# Design review: a nanobody against aminodeoxychorismate lyase

The target was aminodeoxychorismate lyase from Clostridiales bacterium GWB2_37_7, and the sequence used may represent one domain of the protein. The site combined a loop and adjoining helix near the middle of the chain with a strand and helix near its C-terminus. The binder was a 119-residue nanobody.

Target sequence: MTLDQVVILASIIEREAKWDKDRKTISAVFHNRLKKNMKLESCATVQYLLKDQKPDLTYEDLKVDSPYNTYMYAGLPIGPISSPGAKSIEAALYPDDVDYLFFFVSKDGSHIFSRTYEEHLNAQNKLK

Starting nanobody: EVQLQESGGGLVQAGGSLRLSCAASGRTHRGLPEGWFRQAPGKEREFVAEIKWIFDNTYYADSVKGRFTISRDNAKNTVYLQMNSLKPEDTAVYYCAANRISLRRLYYWGQGTQVTVSS

All structures and changes in binding described here were computed, and none was measured. Residues are numbered sequentially along each chain, not by an antibody scheme.

In the starting model, the binder's three CDR loops converged on target residues Asp56 to Leu62, while its framework lay against the helix running from target Tyr117 to Asn125. Both chains had a Tyr59. Each round made one or more replacements in the running best and was compared with it.

## CDR3 and its neighbours

Round 1 tried R105Y, which was predicted to bind more weakly. The binder's Arg105, in CDR3, had rested against target Gln124 and Leu127. With a rigid aromatic ring in place of that long, flexible side chain, the complex could not be modelled reliably, so no new contacts could be assigned.

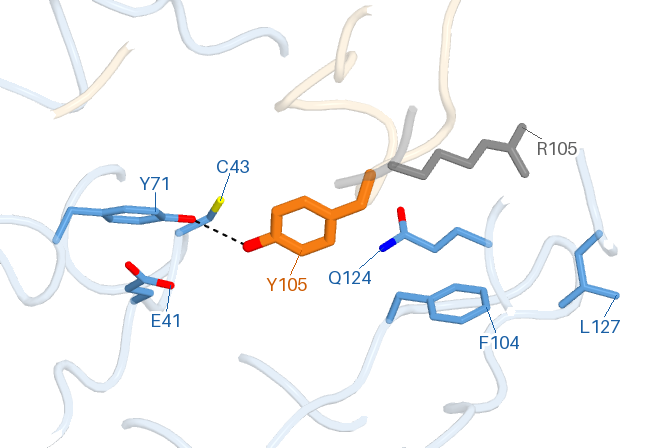
R105Y near target Phe104, Gln124 and Leu127, with the old side chain in gray, the new one in orange and target residues in blue, as in all the close-ups. Here and below, any dashes link polar atoms that lie close in one sampled model; the discussion ignores those that don't recur across predictions.

In round 2, I101P left predicted binding about the same. Ile101 of CDR3 had touched target Leu57, Thr58, Tyr59 and Leu62. Proline kept only the last two, and the hydrogen bond from binder Glu34 to target Tyr59 disappeared. A compact nonpolar ring apparently covered enough of this hydrophobic patch, but with no gain, isoleucine stayed.

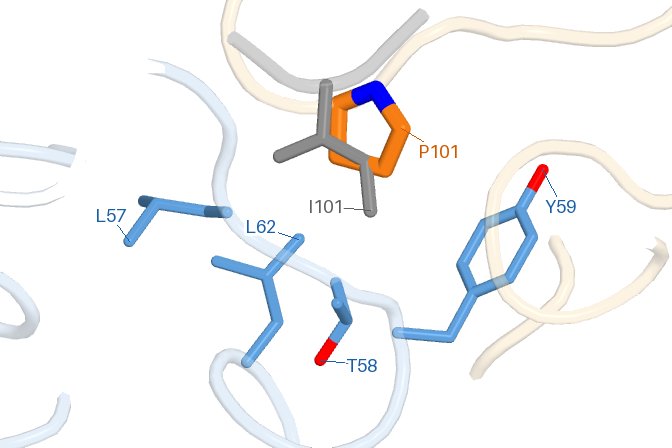
I101P beside target Leu57, Thr58, Tyr59 and Leu62.

R105K, in round 3, was expected to be a weaker binder. Lysine kept the positive charge next to target Gln124 and Leu127, yet the variant's placement was uncertain. Charge alone therefore seemed insufficient, and the shape or hydrogen bonding of arginine's guanidinium group may have mattered.

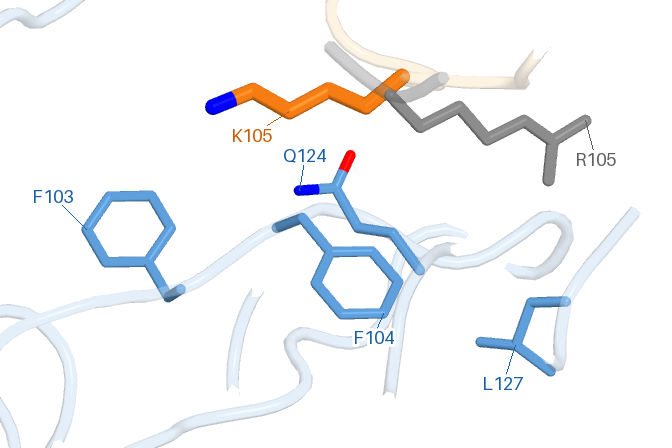
R105K with target Phe103, Phe104, Gln124 and Leu127.

Round 4 combined R100F/L106R in CDR3, and predicted binding weakened. Binder Arg100 had formed a salt bridge with target Asp56, which phenylalanine cannot make, and the backbone of Leu106 had hydrogen-bonded to target Gln124. No dependable model emerged, and the effects of removing one charge and adding another could not be separated.

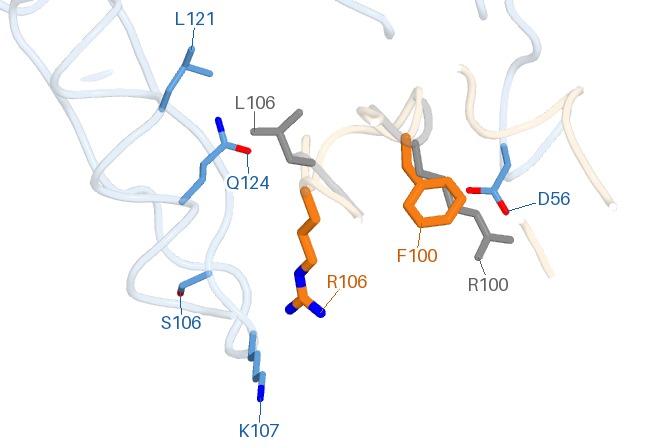
R100F/L106R with target Asp56, Leu121 and Gln124.

The G31R/Y59R variant of round 5 was predicted to bind more weakly. Gly31 in CDR1 had only grazed target Tyr59, while the binder's own Tyr59, in CDR2, had lain against target Tyr117. Where the two arginines would sit remained unresolved. Losing the aromatic contact or crowding the glycine position could each have been responsible.

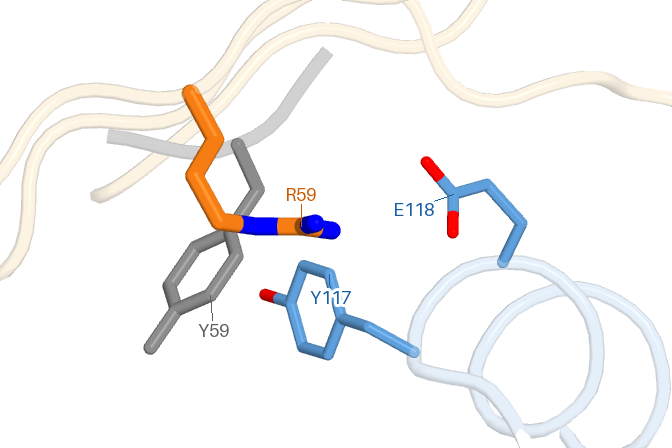
Y59R near target Tyr117 and Glu118.

Round 6 introduced N99D/S102Y, also expected to be a weaker binder. In CDR3, Asn99 had made marginal contact with target Tyr59, and Ser102 had hydrogen-bonded to target Asp56. The pair added a negative charge and a bulky ring to the loop, but the model was too uncertain to implicate either. The starting design remained the running best.

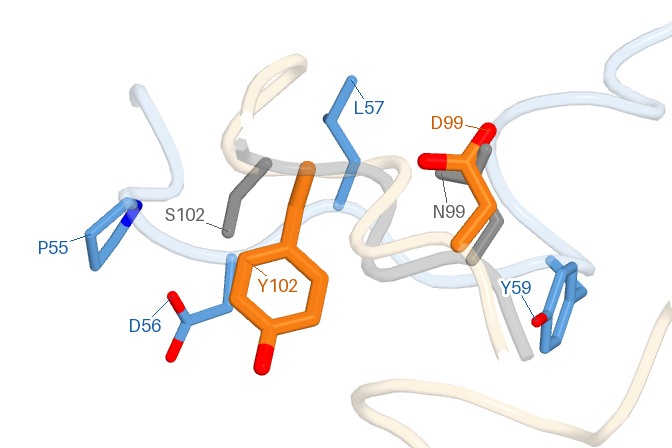
N99D/S102Y with target Pro55, Asp56, Leu57 and Tyr59.

## CDR1 and CDR2 at target Tyr59

Round 7 made H29G/W53L, which was predicted to bind more tightly and became the running best. His29 in CDR1 had leaned on target Thr58, whereas Gly29 formed a backbone-to-backbone hydrogen bond with target Tyr59. In CDR2, Leu53 kept the tryptophan's contact with that tyrosine and added a hydrogen bond to it through its own backbone.

Smaller side chains may have let both loops approach more closely, although neither replacement was tested alone. The predicted gain came despite the loss of binder Glu34's hydrogen bond to target Tyr59, and despite framework Arg45 now lying near the like charge of target Lys128.

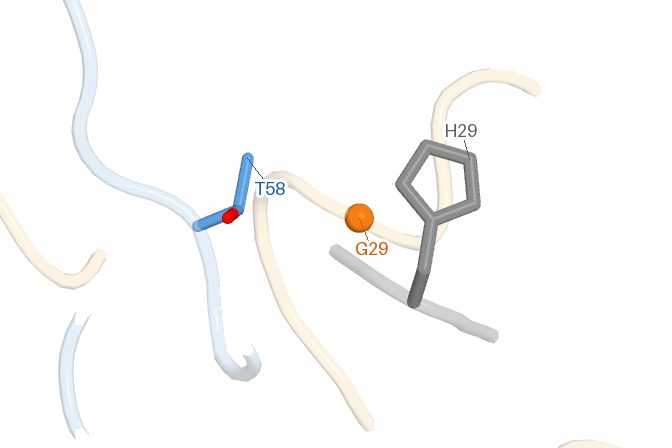
H29G beside target Thr58.

## CDR3 along the target strand

With R104Y/R105D in round 8, the nanobody was predicted to bind far more weakly. In the running best, binder Arg104 had formed a salt bridge with target Glu16 and touched Phe103. Binder Arg105 had lain against target Phe104, Gln124 and Leu127 and hydrogen-bonded to the backbone of Val105. The variant could not be placed with confidence. Removing both arginines and introducing an acid plausibly disrupted this network.

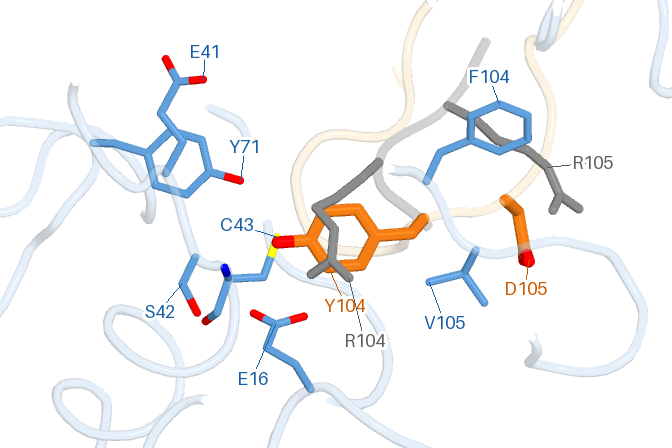
R104Y/R105D laid onto the earlier design's pose, with target Glu16, Glu41, Phe104 and Val105.

Round 9, I101Q/R104V, was expected to give a much weaker binder. Glutamine put a polar amide where binder Ile101 had met target Leu57, Thr58, Tyr59 and Leu62, and valine could not reproduce the salt bridge to target Glu16. Either could have been costly, and no trustworthy model was available to distinguish them.

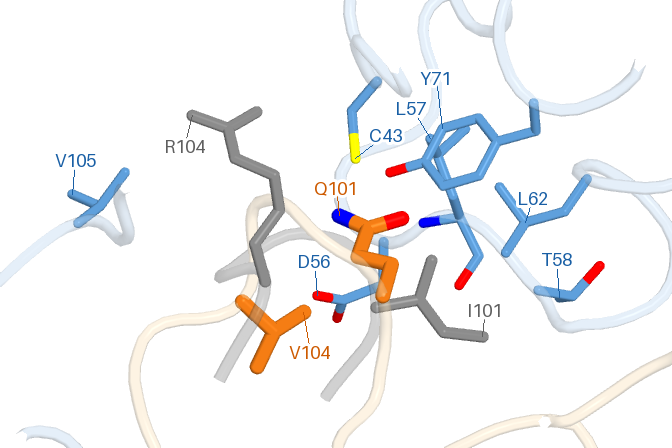
I101Q/R104V laid onto the earlier design's pose, with target Leu57, Thr58, Leu62 and Val105.

Predicted binding also fell sharply with F55W/R104P in round 10, and the arrangement of the complex was unclear. Phe55 in CDR2 had touched target Met72, where tryptophan would need more room. Proline removed the charge that had paired with target Glu16 and would also constrain the CDR3 backbone. Loss of binder Arg104 was common to rounds 8 to 10, making it a likely contributor.

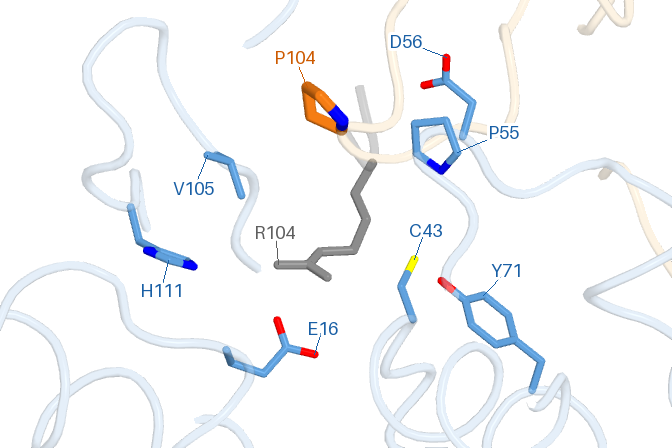
R104P laid onto the earlier design's pose, with target Glu16, Cys43 and Val105.

Round 11 tested L103T alone, and it was predicted to bind more weakly. Binder Leu103 had only brushed target Phe104 and Val105, and the threonine variant gave no reliable structure. Such light contacts did not explain the result, although a larger nonpolar side chain may have helped seat the loop. The round 7 design stayed in place.

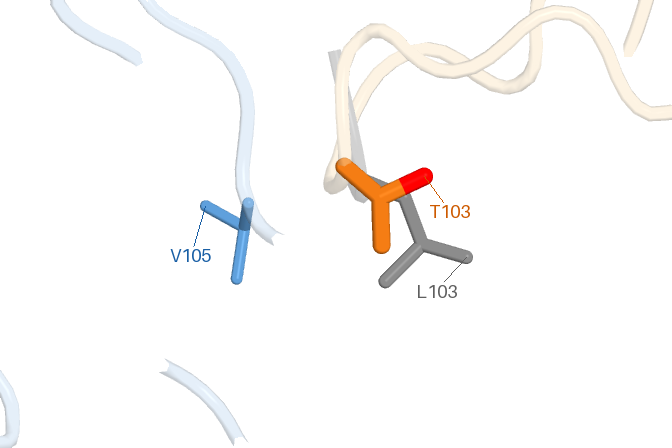
L103T next to target Val105.

## Around target Asp56 and Leu62

In round 12, R30E/L53R was expected to be a weaker binder. Arg30 in CDR1 had lain against target Asp56 and formed a salt bridge with it. Glutamate stayed in contact but brought a like charge. Binder Arg53 still touched target Tyr59 but lacked the leucine's backbone hydrogen bond, while binder Glu34 regained its own bond to that tyrosine. Repulsion at position 30 and a charge at position 53 were both plausible costs.

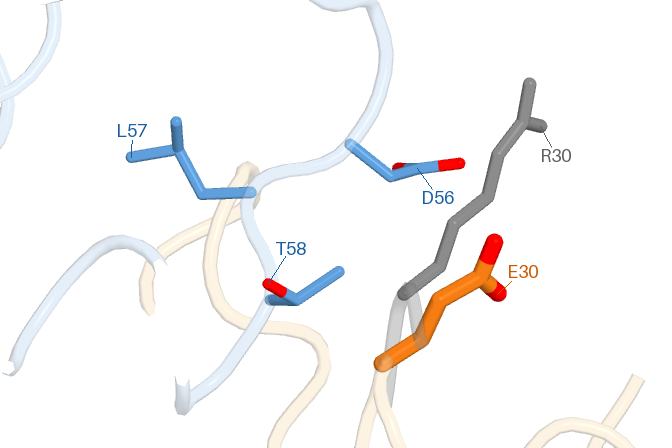
R30E with target Asp56, Leu57 and Thr58.

Round 13 brought R30I/I54L, predicted to bind more tightly, and both replacements were carried forward. Binder Ile30 kept the contact with target Asp56 without a salt bridge, so that bridge was evidently dispensable in this combination. In CDR2, Ile54 had touched target Leu62 and Tyr71, and leucine extended the contact to Lys63. Its different branching may have fitted this surface better, but the gain belonged to the pair.

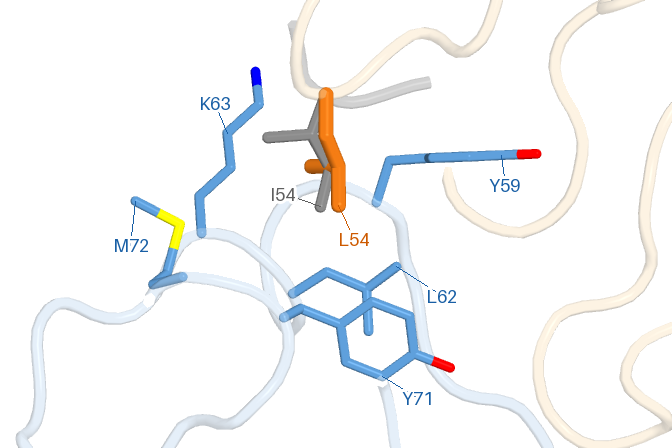
I54L among target Leu62, Lys63 and Tyr71.

L53I/S102E, in round 14, was expected to be a stronger binder and became the running best. Binder position 53 contacted target Tyr59 both before and after. Ser102 had by then been hydrogen-bonding to the backbone of target Pro55 and Leu57. Glutamate kept the Leu57 bond and lay against both Asp56 and Leu57, despite sharing the aspartate's charge.

Elsewhere, binder Arg27 gained a salt bridge to target Asp56, and binder Phe55 lost contact with target Lys39. The added contacts and the new bridge may have outweighed the repulsion, though neither replacement could be credited separately.

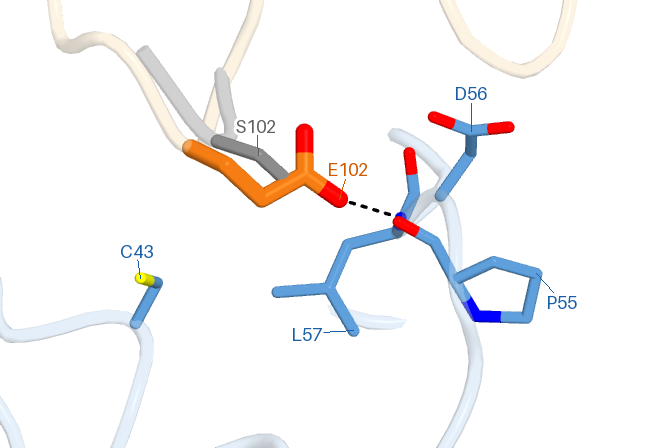
S102E with target Cys43, Pro55, Asp56 and Leu57.

## CDR3 and CDR1 across the site

Round 15 shortened a CDR3 side chain with R105A, and the variant was predicted to bind more weakly. Alanine still touched target Phe104 and Gln124, but lost the arginine's contact with Leu127 and its hydrogen bond to the Val105 backbone. Framework Arg45 also lost a hydrogen bond to the backbone of target Asn125. Together with the tyrosine and lysine results, this suggested that the position needed both arginine's reach and its particular polar head.

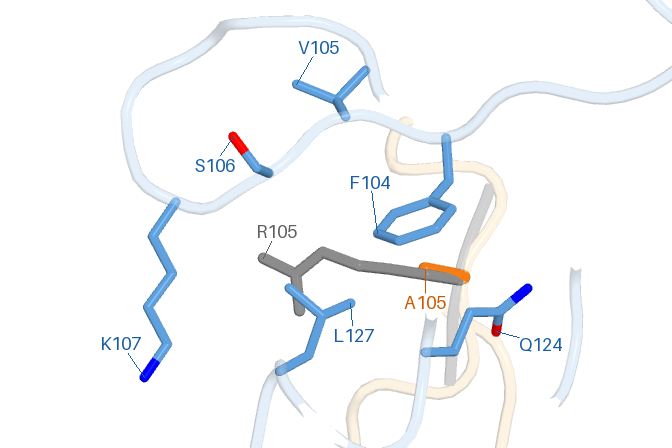
R105A with target Phe104, Val105, Gln124 and Leu127.

For E102H/R104A in round 16, the prediction was much weaker binding. Binder His102 only skimmed target Cys43, Pro55, Asp56 and Val105, giving up glutamate's contacts with Leu57. In the running best, binder Arg104 had hydrogen-bonded to the backbone of target Glu41 and Phe103 and touched Phe103 and Phe104, although it sat near the like charge of target Arg33. Alanine retained only the Phe104 contact. The pair thus appeared to loosen CDR3 at two points.

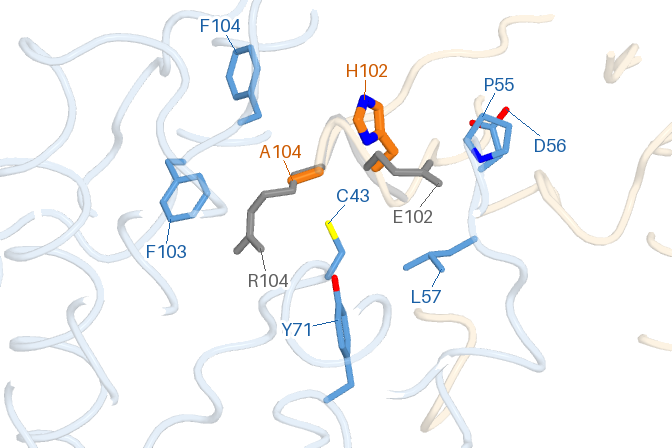
E102H/R104A with target Asp56, Leu57, Phe103 and Phe104.

Round 17 made the single replacement L106Y, which was predicted to bind far more tightly and was carried forward. Binder Tyr106 kept the leucine's backbone hydrogen bond to target Gln124 and added contact with Leu121. The binder's Tyr59 also reached target Leu121, and binder Arg104 gained a hydrogen bond from its backbone to target His120, while Arg45 lost its bond to the Asn125 backbone. The broad ring probably covered the hydrophobic face of this helix better and helped settle nearby residues.

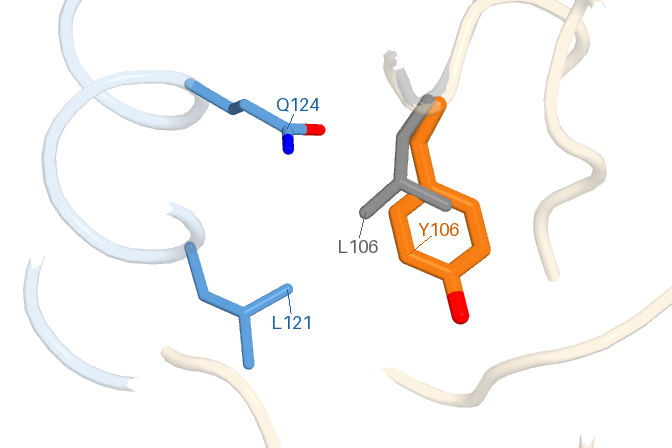
L106Y beside target Leu121 and Gln124.

In round 18, E34M/L103A was expected to be a far weaker binder. Glu34 in CDR1 had hydrogen-bonded to target Tyr59, whereas methionine found no stable partner. Binder Ala103 kept the backbone-to-backbone hydrogen bond with target Val105 but lost leucine's side-chain contact.

Binder Gly29 and Leu32 also let go of target Tyr59, and Ile30 of Asp56. New hydrogen bonds from binder Arg100 to the target Pro55 backbone and from binder Tyr108 to Asp56 apparently did not compensate. Since the Glu34 bond had been lost without a net penalty in rounds 2 and 7, the wider CDR1 disengagement and the smaller side chain at position 103 were likelier explanations than that bond alone.

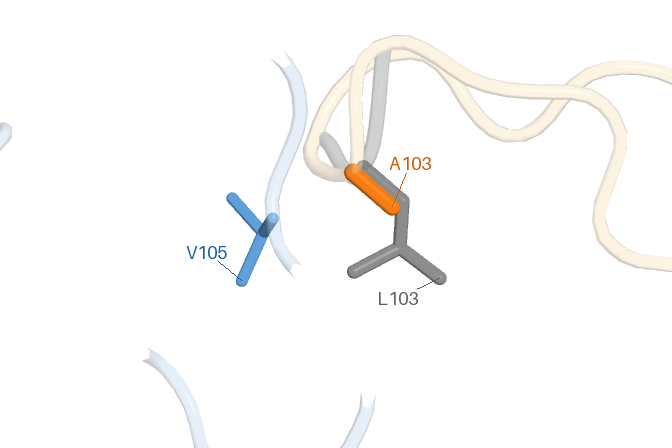
L103A next to target Val105.

## The whole interface

The best design overall came from round 17 and differed from the start by H29G/R30I/W53I/I54L/S102E/L106Y. It was predicted to bind far more tightly than the starting nanobody, and its interface was modelled with confidence.

Final nanobody: EVQLQESGGGLVQAGGSLRLSCAASGRTGIGLPEGWFRQAPGKEREFVAEIKILFDNTYYADSVKGRFTISRDNAKNTVYLQMNSLKPEDTAVYYCAANRIELRRYYYWGQGTQVTVSS

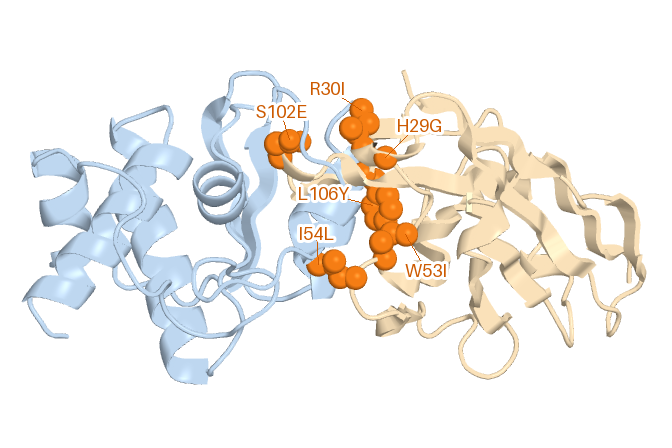
The final complex, with the target in pale blue, the binder in pale orange and the side chains that differ from the start as orange spheres.

## What this target wants from a binder

The predictions favored a CDR3 that spanned the target's strand and C-terminal helix. Tyrosine at binder position 106, against target Leu121, gave the clearest single gain. Arginine at 105 outperformed every alternative tried, and leucine at 103 appeared to suit target Val105. Arginine at 104, paired with target Glu16 in the final model, also looked important, though it was only ever replaced alongside another residue.

Around target Tyr59 and Leu62, the favored designs had glycine at binder position 29 and aliphatic side chains at 53, 54 and 101, with proline tolerated at 101. Target Asp56 was met by binder Arg27 and Arg100, with Ile30 and Glu102 alongside. Binder Phe55 covered target Met72, and the binder's Tyr59 lay against target Tyr117 and Leu121.

The predictions argued against replacing either arginine at binder positions 104 and 105, or shrinking Leu103. On the less certain evidence of paired replacements, they also disfavored an acid at 30, arginine at 53, 59 or 106, glutamine at 101, methionine at 34 and a ring at 102.